Q: What are the two sequences?

A: The target is a NIPSNAP domain-containing protein from Gemmatimonadota: MKTIHTSLAACLVIAAASGITETAGAQASTRAYREGSVIQVSYIRTKPGMFDRYMQYLDGPYKTNLEAQKAAGIVLDYGIYASDPRTPTDHDILLTVVYKNWGALDNLADRSDAIVNRALQSTPEQRAQQFIDRGAMRESLGSRTYQQLLLK

The starting binder is a nanobody, numbered sequentially rather than by an antibody scheme: QVQLQESGGGLVQPGGSLRLSCAASGRIFGISFSSWFRQAPGKEREFVAVAYWKGGSTFYADSVQGRFTVSRDDAKNTVYLQMNSLKPEDTAVYYCAIDVGFNYFLGDDYWGQGTQVTVSS

Predicted starting complex, target first:
């Protein structure tokens, strides 16, 4: 009855058994930061005259996909940003997708496949056509994945 | 940076065979699928075959079903298209493409430069 609470709390006069134990969090507290969410950033350059057409694609099947993954808890959030390109080779659109942590990327294709196939209700041929169509609207300049670091 | 290079195209007689290769260079993570497309002069680019990275599933356009086989060698980052029983209507530039990313259909698209296949007597 009382010895569990009193023995741990009595060492530090703390009321919880967890208050005395060392954890990985204690080691992490010596850092100037905490690890946050993981964001994948895609750098997009729309082809001449295709900006509005590409935005329609993003408002259609792209949004349908991401909203389904967000509803399933796979994706926490996503964003679409227009940029101010400084050179002719710069991206003009930035796409972001937010995940809980690095571990959320493990087997991500497998975990998202059924959700996306159900949401889009498309055949392999239709998905291949979407792949062709988006390539006609924009160039993918690559992507990079970042982990948010939170100062404390 | 991922780069794709097709090879194995050429001139072949009707009924013949060719094997196209698509070698990917660079570090690749999270490939969702790899695909072959083709474009004949004056026509739109069309789907030929796809291999999904997980499960090994493949799908083919009706026009090539039973004659073409897509495969891959993960250790070499290479995708193959075996084309048998070739017909004049298979004449086209053949392109390989991959979708690279952690999330299905949200990845970066990479396309090769194309390799010409000509089927004629």
């Amino acid at each position: 009855m009382k010895t569990i609470h009193t023995s741990l709390a009595a060492c530090l006069v703390i009321a919880a058994a967890s208050g005395i134990t060392e954890t990985a969090g204690a080691q992490a507290s010596t850092r100037a930061y905490r690890e946050g969410s993981v964001i994948q950033v895609s750098y997009i350059r729309t082809k001449p005259g295709m900006f509005d057409r590409y935005m329609q694609y993003l408002d259609g099947p792209y949004k349908t996909n991401l909203e389904a993954q967000k509803a399933a808890g796979i994706v926490l959030d996503y964003g679409i940003y227009a940029s101010d390109p400084r050179t002719p080779t710069d991206h003009d659109i930035l796409l972001t997708v937010v995940y809980k942590n690095w571990g959320a990327l493990d087997n991500l294709a497998d975990r998202s496949d059924a959700i996306v196939n159900r949401a889009l209700q498309s055949t392999p041929e239709q998905r291949a056509q979407q792949f062709i169509d988006r390539g006609a609207m924009r160039e993918s300049l690559g992507s990079r994945t970042y982990q948010q670091l939170l100062l404390k | 940076q991922v780069q794709l290079q097709e090879s194995g195209g050429g001139l072949v007689q009707p009924g013949g065979s060719l094997r196209l290769s698509c070698a990917a260079s660079g570090r690749i993570f999270g490939i969702s699928f790899s695909s072959w497309f083709r474009q004949a002069p004056g026509k739109e680019r069309e789907f030929v075959a796809v291999a999904y990275w997980k499960g090994g599933s493949t799908f083919y356009a009706d026009s090539v079903q039973g004659r073409f086989t897509v495969s891959r060698d993960d250790a070499k980052n290479t995708v193959y298209l075996q084309m048998n029983s070739l017909k004049p209507e298979d004449t086209a530039v053949y392109y390989c493409a991959i979708d690279v990313g952690f999330n299905y259909f949200l990845g970066d698209d990479y396309w090769g430069q194309g390799t010409q296949v000509t089927v004629s007597s």

Q: Where is the site?

A: It spans target helices bearing Tyr62, Asn65, Leu108 and Pro124 through Arg134, plus a strand bearing Ser140 to Ser143. All structures here, and all verdicts on binding, come from computation rather than measurement.

Q: The first step pairs Y52W with F102H. In CDR2, Tyr52 hydrogen-bonds to the target's Arg127; in CDR3, Phe102 rests on target Leu105 and makes a backbone bond with Ala109. What happens?

A: The pair underperforms in silico. No reliable binding arrangement emerges, so contacts cannot explain why.

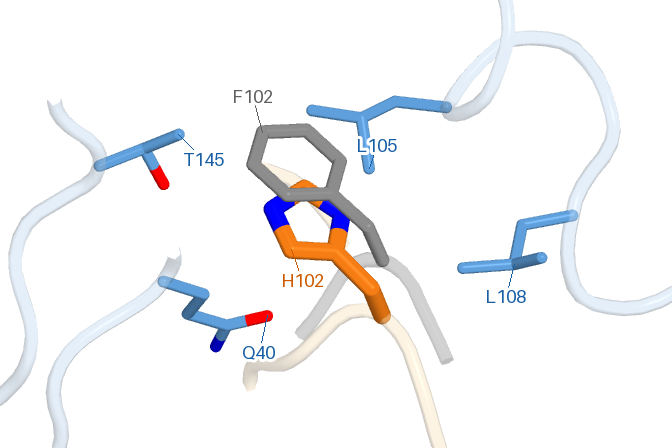
F102H near target Gln40, Leu105 and Leu108, with the old side chain gray, the new one orange and the target blue. Throughout, dashed lines are the polar contacts of just the one model drawn; the text goes by what most predictions agree on, which may be fewer bonds.

Q: What about Y52I with Y104M? Besides Tyr52, this replaces the CDR3 ring lying against target Asp113 and Val116.

A: The predicted effect is negative, and the placement is again uncertain. Both steps remove Tyr52, but neither isolates it.

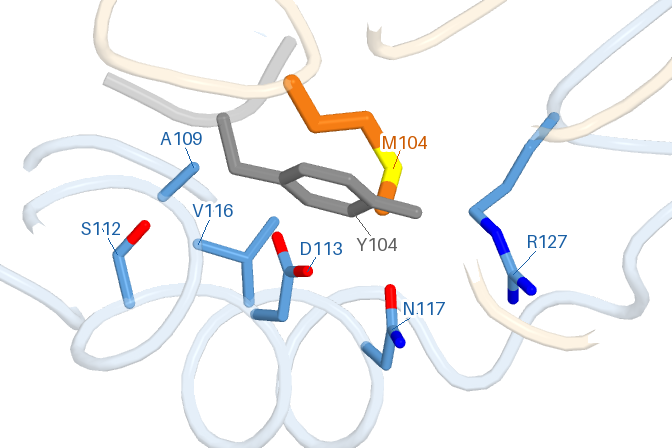
Y104M near target Asp113, Val116 and Arg127.

Q: D99V replaces a CDR3 aspartate that forms a salt bridge with target Arg134. How does it fare?

A: It is expected to be a much stronger binder and becomes the best design so far. Val99 packs against target Phe131, and the loop rearranges: binder Tyr104 moves to the Arg127–Arg134 helix, while Phe105 settles by target Pro61, Tyr62 and Leu120. A nonpolar neighbor for Phe131, together with this new fit, apparently outweighs the salt bridge.

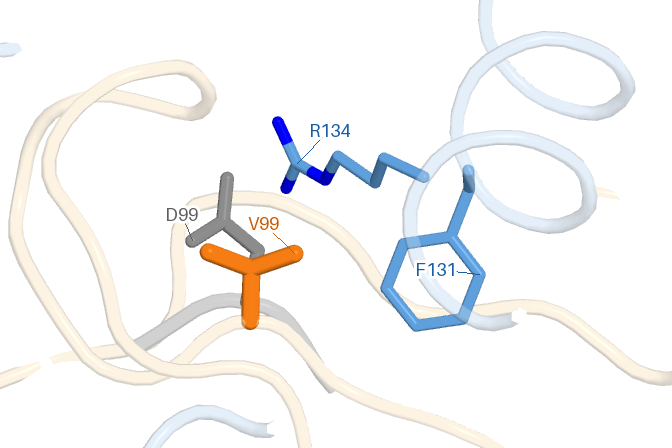
D99V beside target Phe131 and Arg134.

Q: Next is D108T, also in CDR3. Asp108 lies against target Ser140 and Gly142 and hydrogen-bonds to Ser143's side chain and backbone.

A: This is expected to reduce affinity sharply. Thr108 bonds to Ser140 but loses Ser143, probably because one hydroxyl cannot replace a carboxylate's two accepting oxygens.

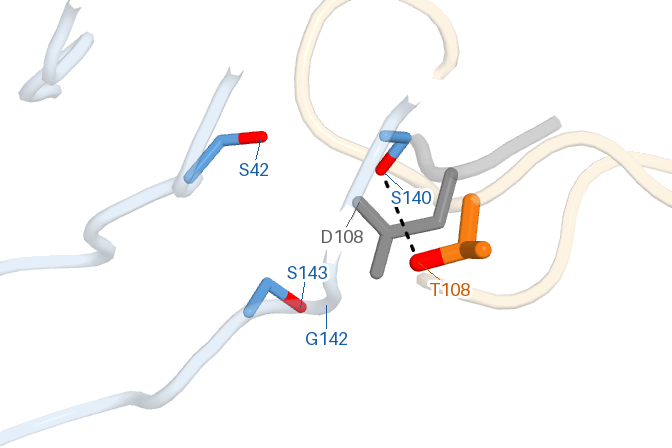
D108T near target Ser140, Gly142 and Ser143.

Q: And F59I, where the CDR2 phenylalanine sits against target Pro124?

A: It underperforms badly in silico. Ile59 still touches Pro124 and adds Glu125, but binder Phe33 and Phe37 lose target Ala128. A flat ring against the proline may seat this helix better than a branched chain does.

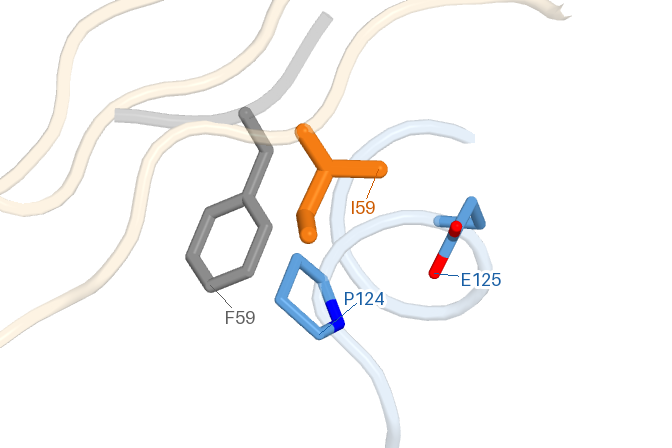
F59I beside target Pro124 and Glu125.

Q: Binder Phe105 contacts target Pro61, Tyr62, Asn65, Val116 and Leu120. What does F105Q do?

A: The predicted effect is strongly negative. Gln105 retains only Asn65 and Val116, suggesting that this largely nonpolar pocket needs a broad hydrophobic side chain.

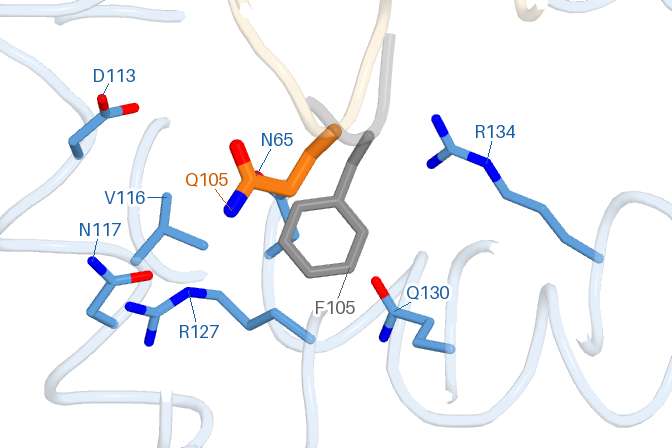
F105Q near target Asn65, Val116 and Arg127.

Q: Then comes Y104N. Tyr104 lies along target Arg127, Gln130, Phe131 and Arg134, with hydrogen bonds to each.

A: A much weaker binder is expected. Asn104 leaves that helix for target Ala109 and Asp113. It is presumably too small to span the surface the ring covers.

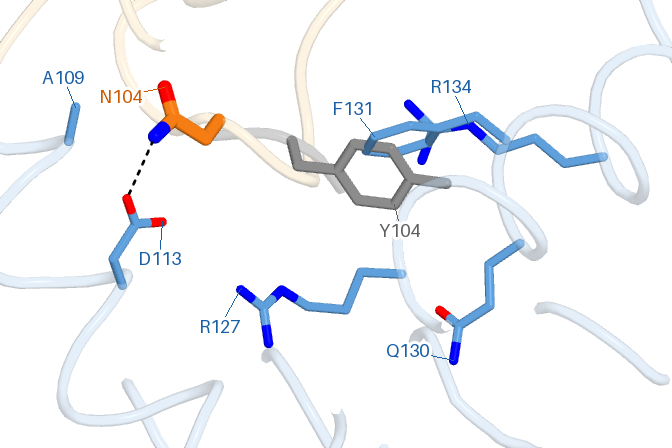
Y104N with target Asp113, Arg127, Phe131 and Arg134.

Q: What if Y104F and F105W come together, changing the ring on that helix and the ring in the Pro61 pocket?

A: The pair outperforms the best design so far in silico, and both edits carry forward. Phe104 keeps target Arg127, Phe131 and Arg134 despite lacking the hydroxyl. Trp105 touches Pro61, Asn65, Leu120 and now Gln130. The larger indole may fill the pocket better, though the credit cannot be divided.

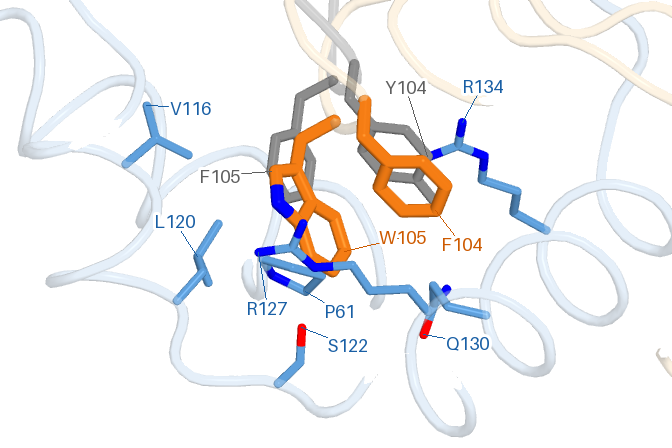
F105W and Y104F near target Pro61, Leu120, Arg127 and Arg134.

Q: How about V99Y with D108H? Val99 touches target Phe131, and Asp108 holds Ser143.

A: They are expected to reduce affinity greatly, and no dependable complex is modelled. Crowding at 99 and loss of the carboxylate are both plausible causes, but remain guesses.

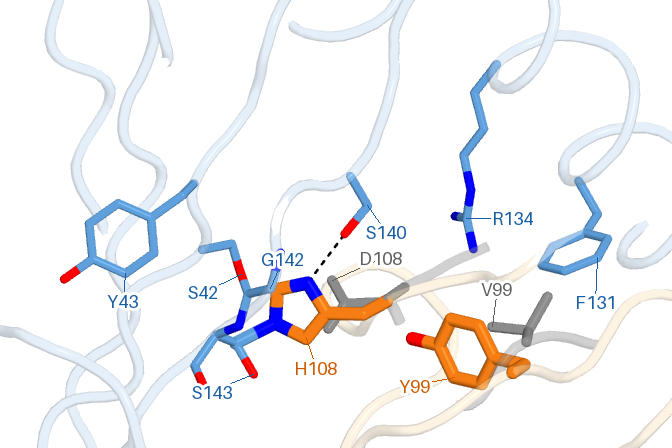
D108H and V99Y near target Phe131, Arg134 and Ser143.

Q: S57K changes a CDR2 serine with no lasting target contact. Does it matter?

A: The predicted effect is neutral, and Ser57 stays. Lysine finds no steady partner either, which probably explains the indifference.

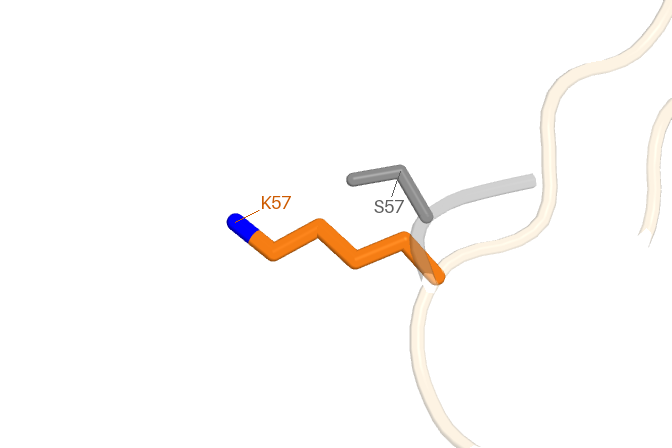
S57K, with no target residue close enough to be drawn.

Q: Now V50F with W105Y. Val50 in CDR2 only grazes target Pro124 and Ala128, while Trp105 occupies the Pro61 pocket.

A: This design is expected to be a weaker binder. Phe50 meets Pro124, and Tyr105 stays in the pocket and bonds to Gln130. However, binder Phe47 loses target Glu125, and binder Asn103 loses its bond to Asn65. The new contacts may come at their neighbors' expense.

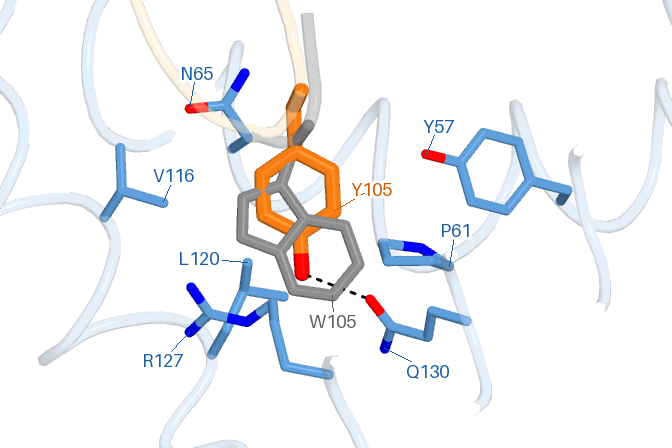
W105Y near target Pro61, Asn65, Leu120 and Gln130.

Q: What of F102M with L106D, both in CDR3? Phe102 now touches target Leu108 and Ala109, and Leu106 touches Tyr62, Asn65 and Leu66.

A: Predicted affinity is about unchanged, so neither is kept. Met102 preserves both contacts, while Asp106 gives up Leu66 but hydrogen-bonds to Asn65. Position 106 seems to tolerate a polar group, unless the two edits offset each other.

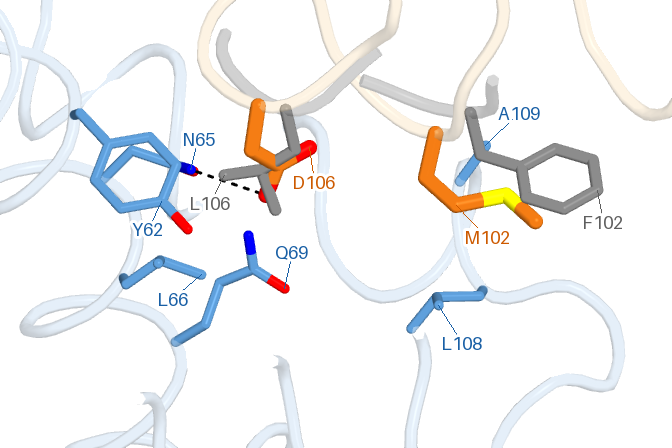
L106D and F102M near target Tyr62, Asn65, Leu108 and Ala109.

Q: N103W and W105Q replace the CDR3 asparagine bonded to target Asn65 and the indole against Pro61 and Leu120. What follows?

A: The predicted effect is heavily negative. Trp103 reaches target Gln69, Leu108, Ser112 and Val116, and Gln105 takes over bonding to Asn65. Losing the ring at 105 is a likely cause, given F105Q, but Trp103 may contribute.

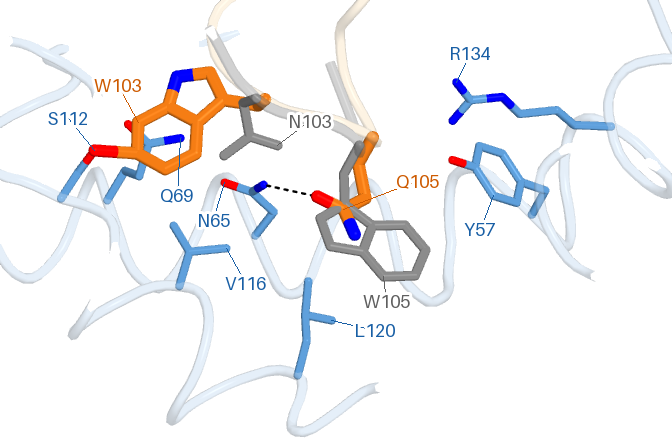
W105Q and N103W near target Asn65, Gln69 and Val116.

Q: And F102P with F104Y? Phe102 covers target Leu108 and Ala109; Phe104 lies on Arg127, Phe131 and Arg134.

A: The combination underperforms in silico. Tyr104 keeps those contacts and adds a bond to Arg127's backbone, but Pro102 retains only Leu108, and binder Asn103 and Leu106 lose Asn65. Proline may constrain the loop unhelpfully, though its effect is not isolated.

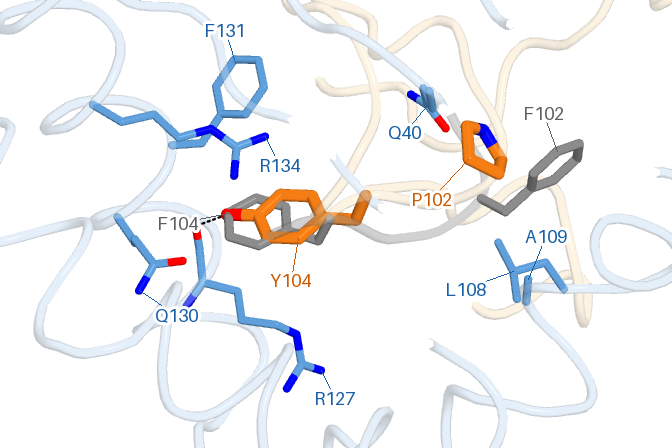
F104Y and F102P near target Leu108, Arg127 and Phe131.

Q: G30R comes with L106Q. Gly30 in CDR1 has no stable contact, and Leu106 sits against target Tyr62, Asn65 and Leu66. What is the result?

A: The pair is expected to enhance affinity, giving a new best design so far. Arg30 reaches target Ala109, and Gln106 hydrogen-bonds to Asn65, Gln69 and Tyr99. An amide that both donates and accepts plausibly suits this polar cluster, although Arg30 may share the credit.

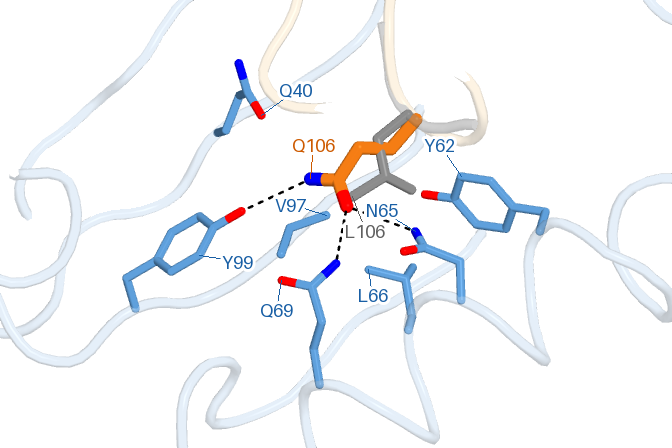
L106Q near target Asn65, Gln69 and Tyr99.

Q: What about W53Y with W105H? Trp53 in CDR2 now covers target Ser122, Thr123, Pro124 and Arg127. Trp105 touches Pro61, Asn65 and Leu120, and its backbone bonds to Tyr57.

A: The design falls far behind in predicted affinity. Tyr53 leaves its patch and only brushes target Ala109 and Asp110, while His105 loses Pro61 and Tyr57. Either smaller ring may cover too little surface.

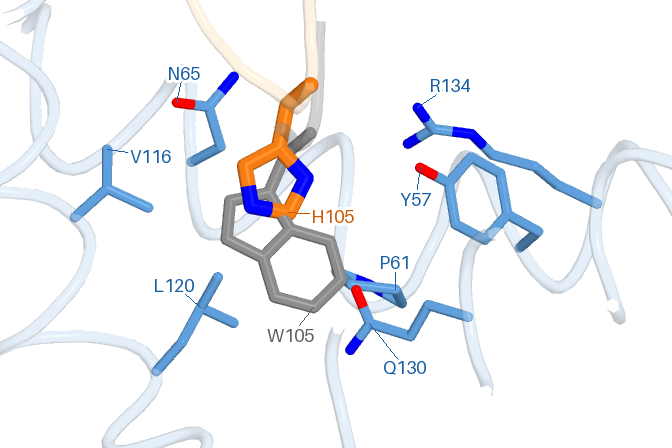
W105H near target Tyr57, Pro61, Asn65 and Leu120.

Q: D108I changes the aspartate that lies on target Ser140 and Gly142 and bonds to Ser143. How does that go?

A: The predicted effect is very negative. Ile108 touches only Gly142, and its side chain cannot hydrogen-bond. As with threonine, losing Ser143 is the likely cost.

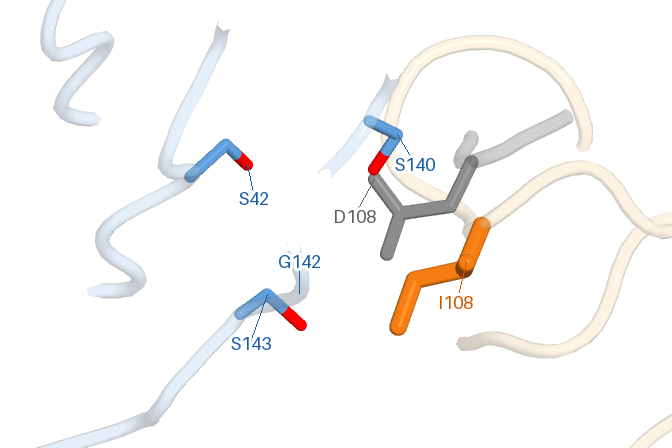
D108I near target Ser140, Gly142 and Ser143.

Q: And W53F with Q106V? Trp53 covers the Ser122–Arg127 patch, and Gln106 bonds to target Asn65, Gln69 and Tyr99.

A: A weaker binder is expected. Phe53 also abandons the patch, and Val106 trades those bonds for contact with target Val97. Either loss could account for the decline.

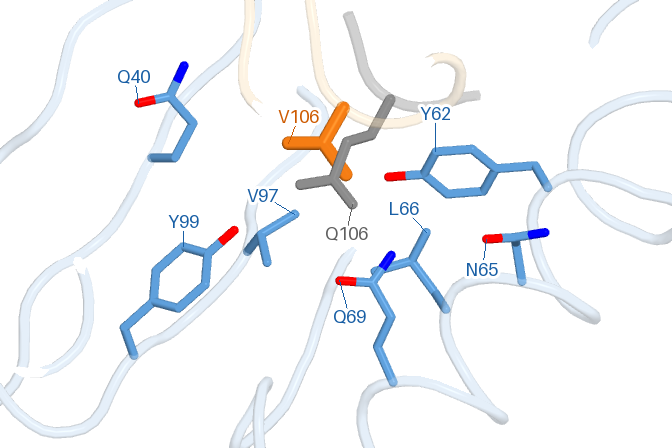
Q106V near target Asn65, Gln69, Val97 and Tyr99.

Q: Which design is best overall?

A: The one carrying G30R, D99V, Y104F, F105W and L106Q. It far outperforms the start in silico, with a confidently modelled interface: QVQLQESGGGLVQPGGSLRLSCAASGRIFRISFSSWFRQAPGKEREFVAVAYWKGGSTFYADSVQGRFTVSRDDAKNTVYLQMNSLKPEDTAVYYCAIVVGFNFWQGDDYWGQGTQVTVSS

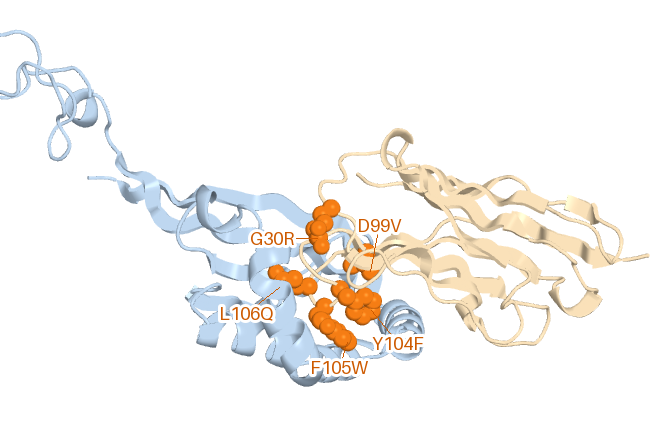
The final complex, with the target pale blue, the binder pale orange and side chains that differ from the start as orange spheres.

Q: What does this target want from a binder?

A: The predictions favor nonpolar cover along the target's Pro124–Arg134 helix. Binder Val99 and Phe104 surround Phe131 together with framework Phe37 and Trp111, while Phe59 and Trp53 meet Pro124. They also favor a large aromatic at binder position 105, against target Pro61 and Leu120.

Polar groups are favored where they have partners: binder Asp108 at Ser143, Asp109 at Arg134 and Arg138, and Asn103 and Gln106 around Asn65. Evidence for Trp53, Gln106 and Arg30 comes only from paired edits, and Asp109 is never varied.

The predictions argue against restoring aspartate at 99, replacing Asp108, putting isoleucine at 59, or exchanging the rings at 104 and 105 for smaller polar side chains.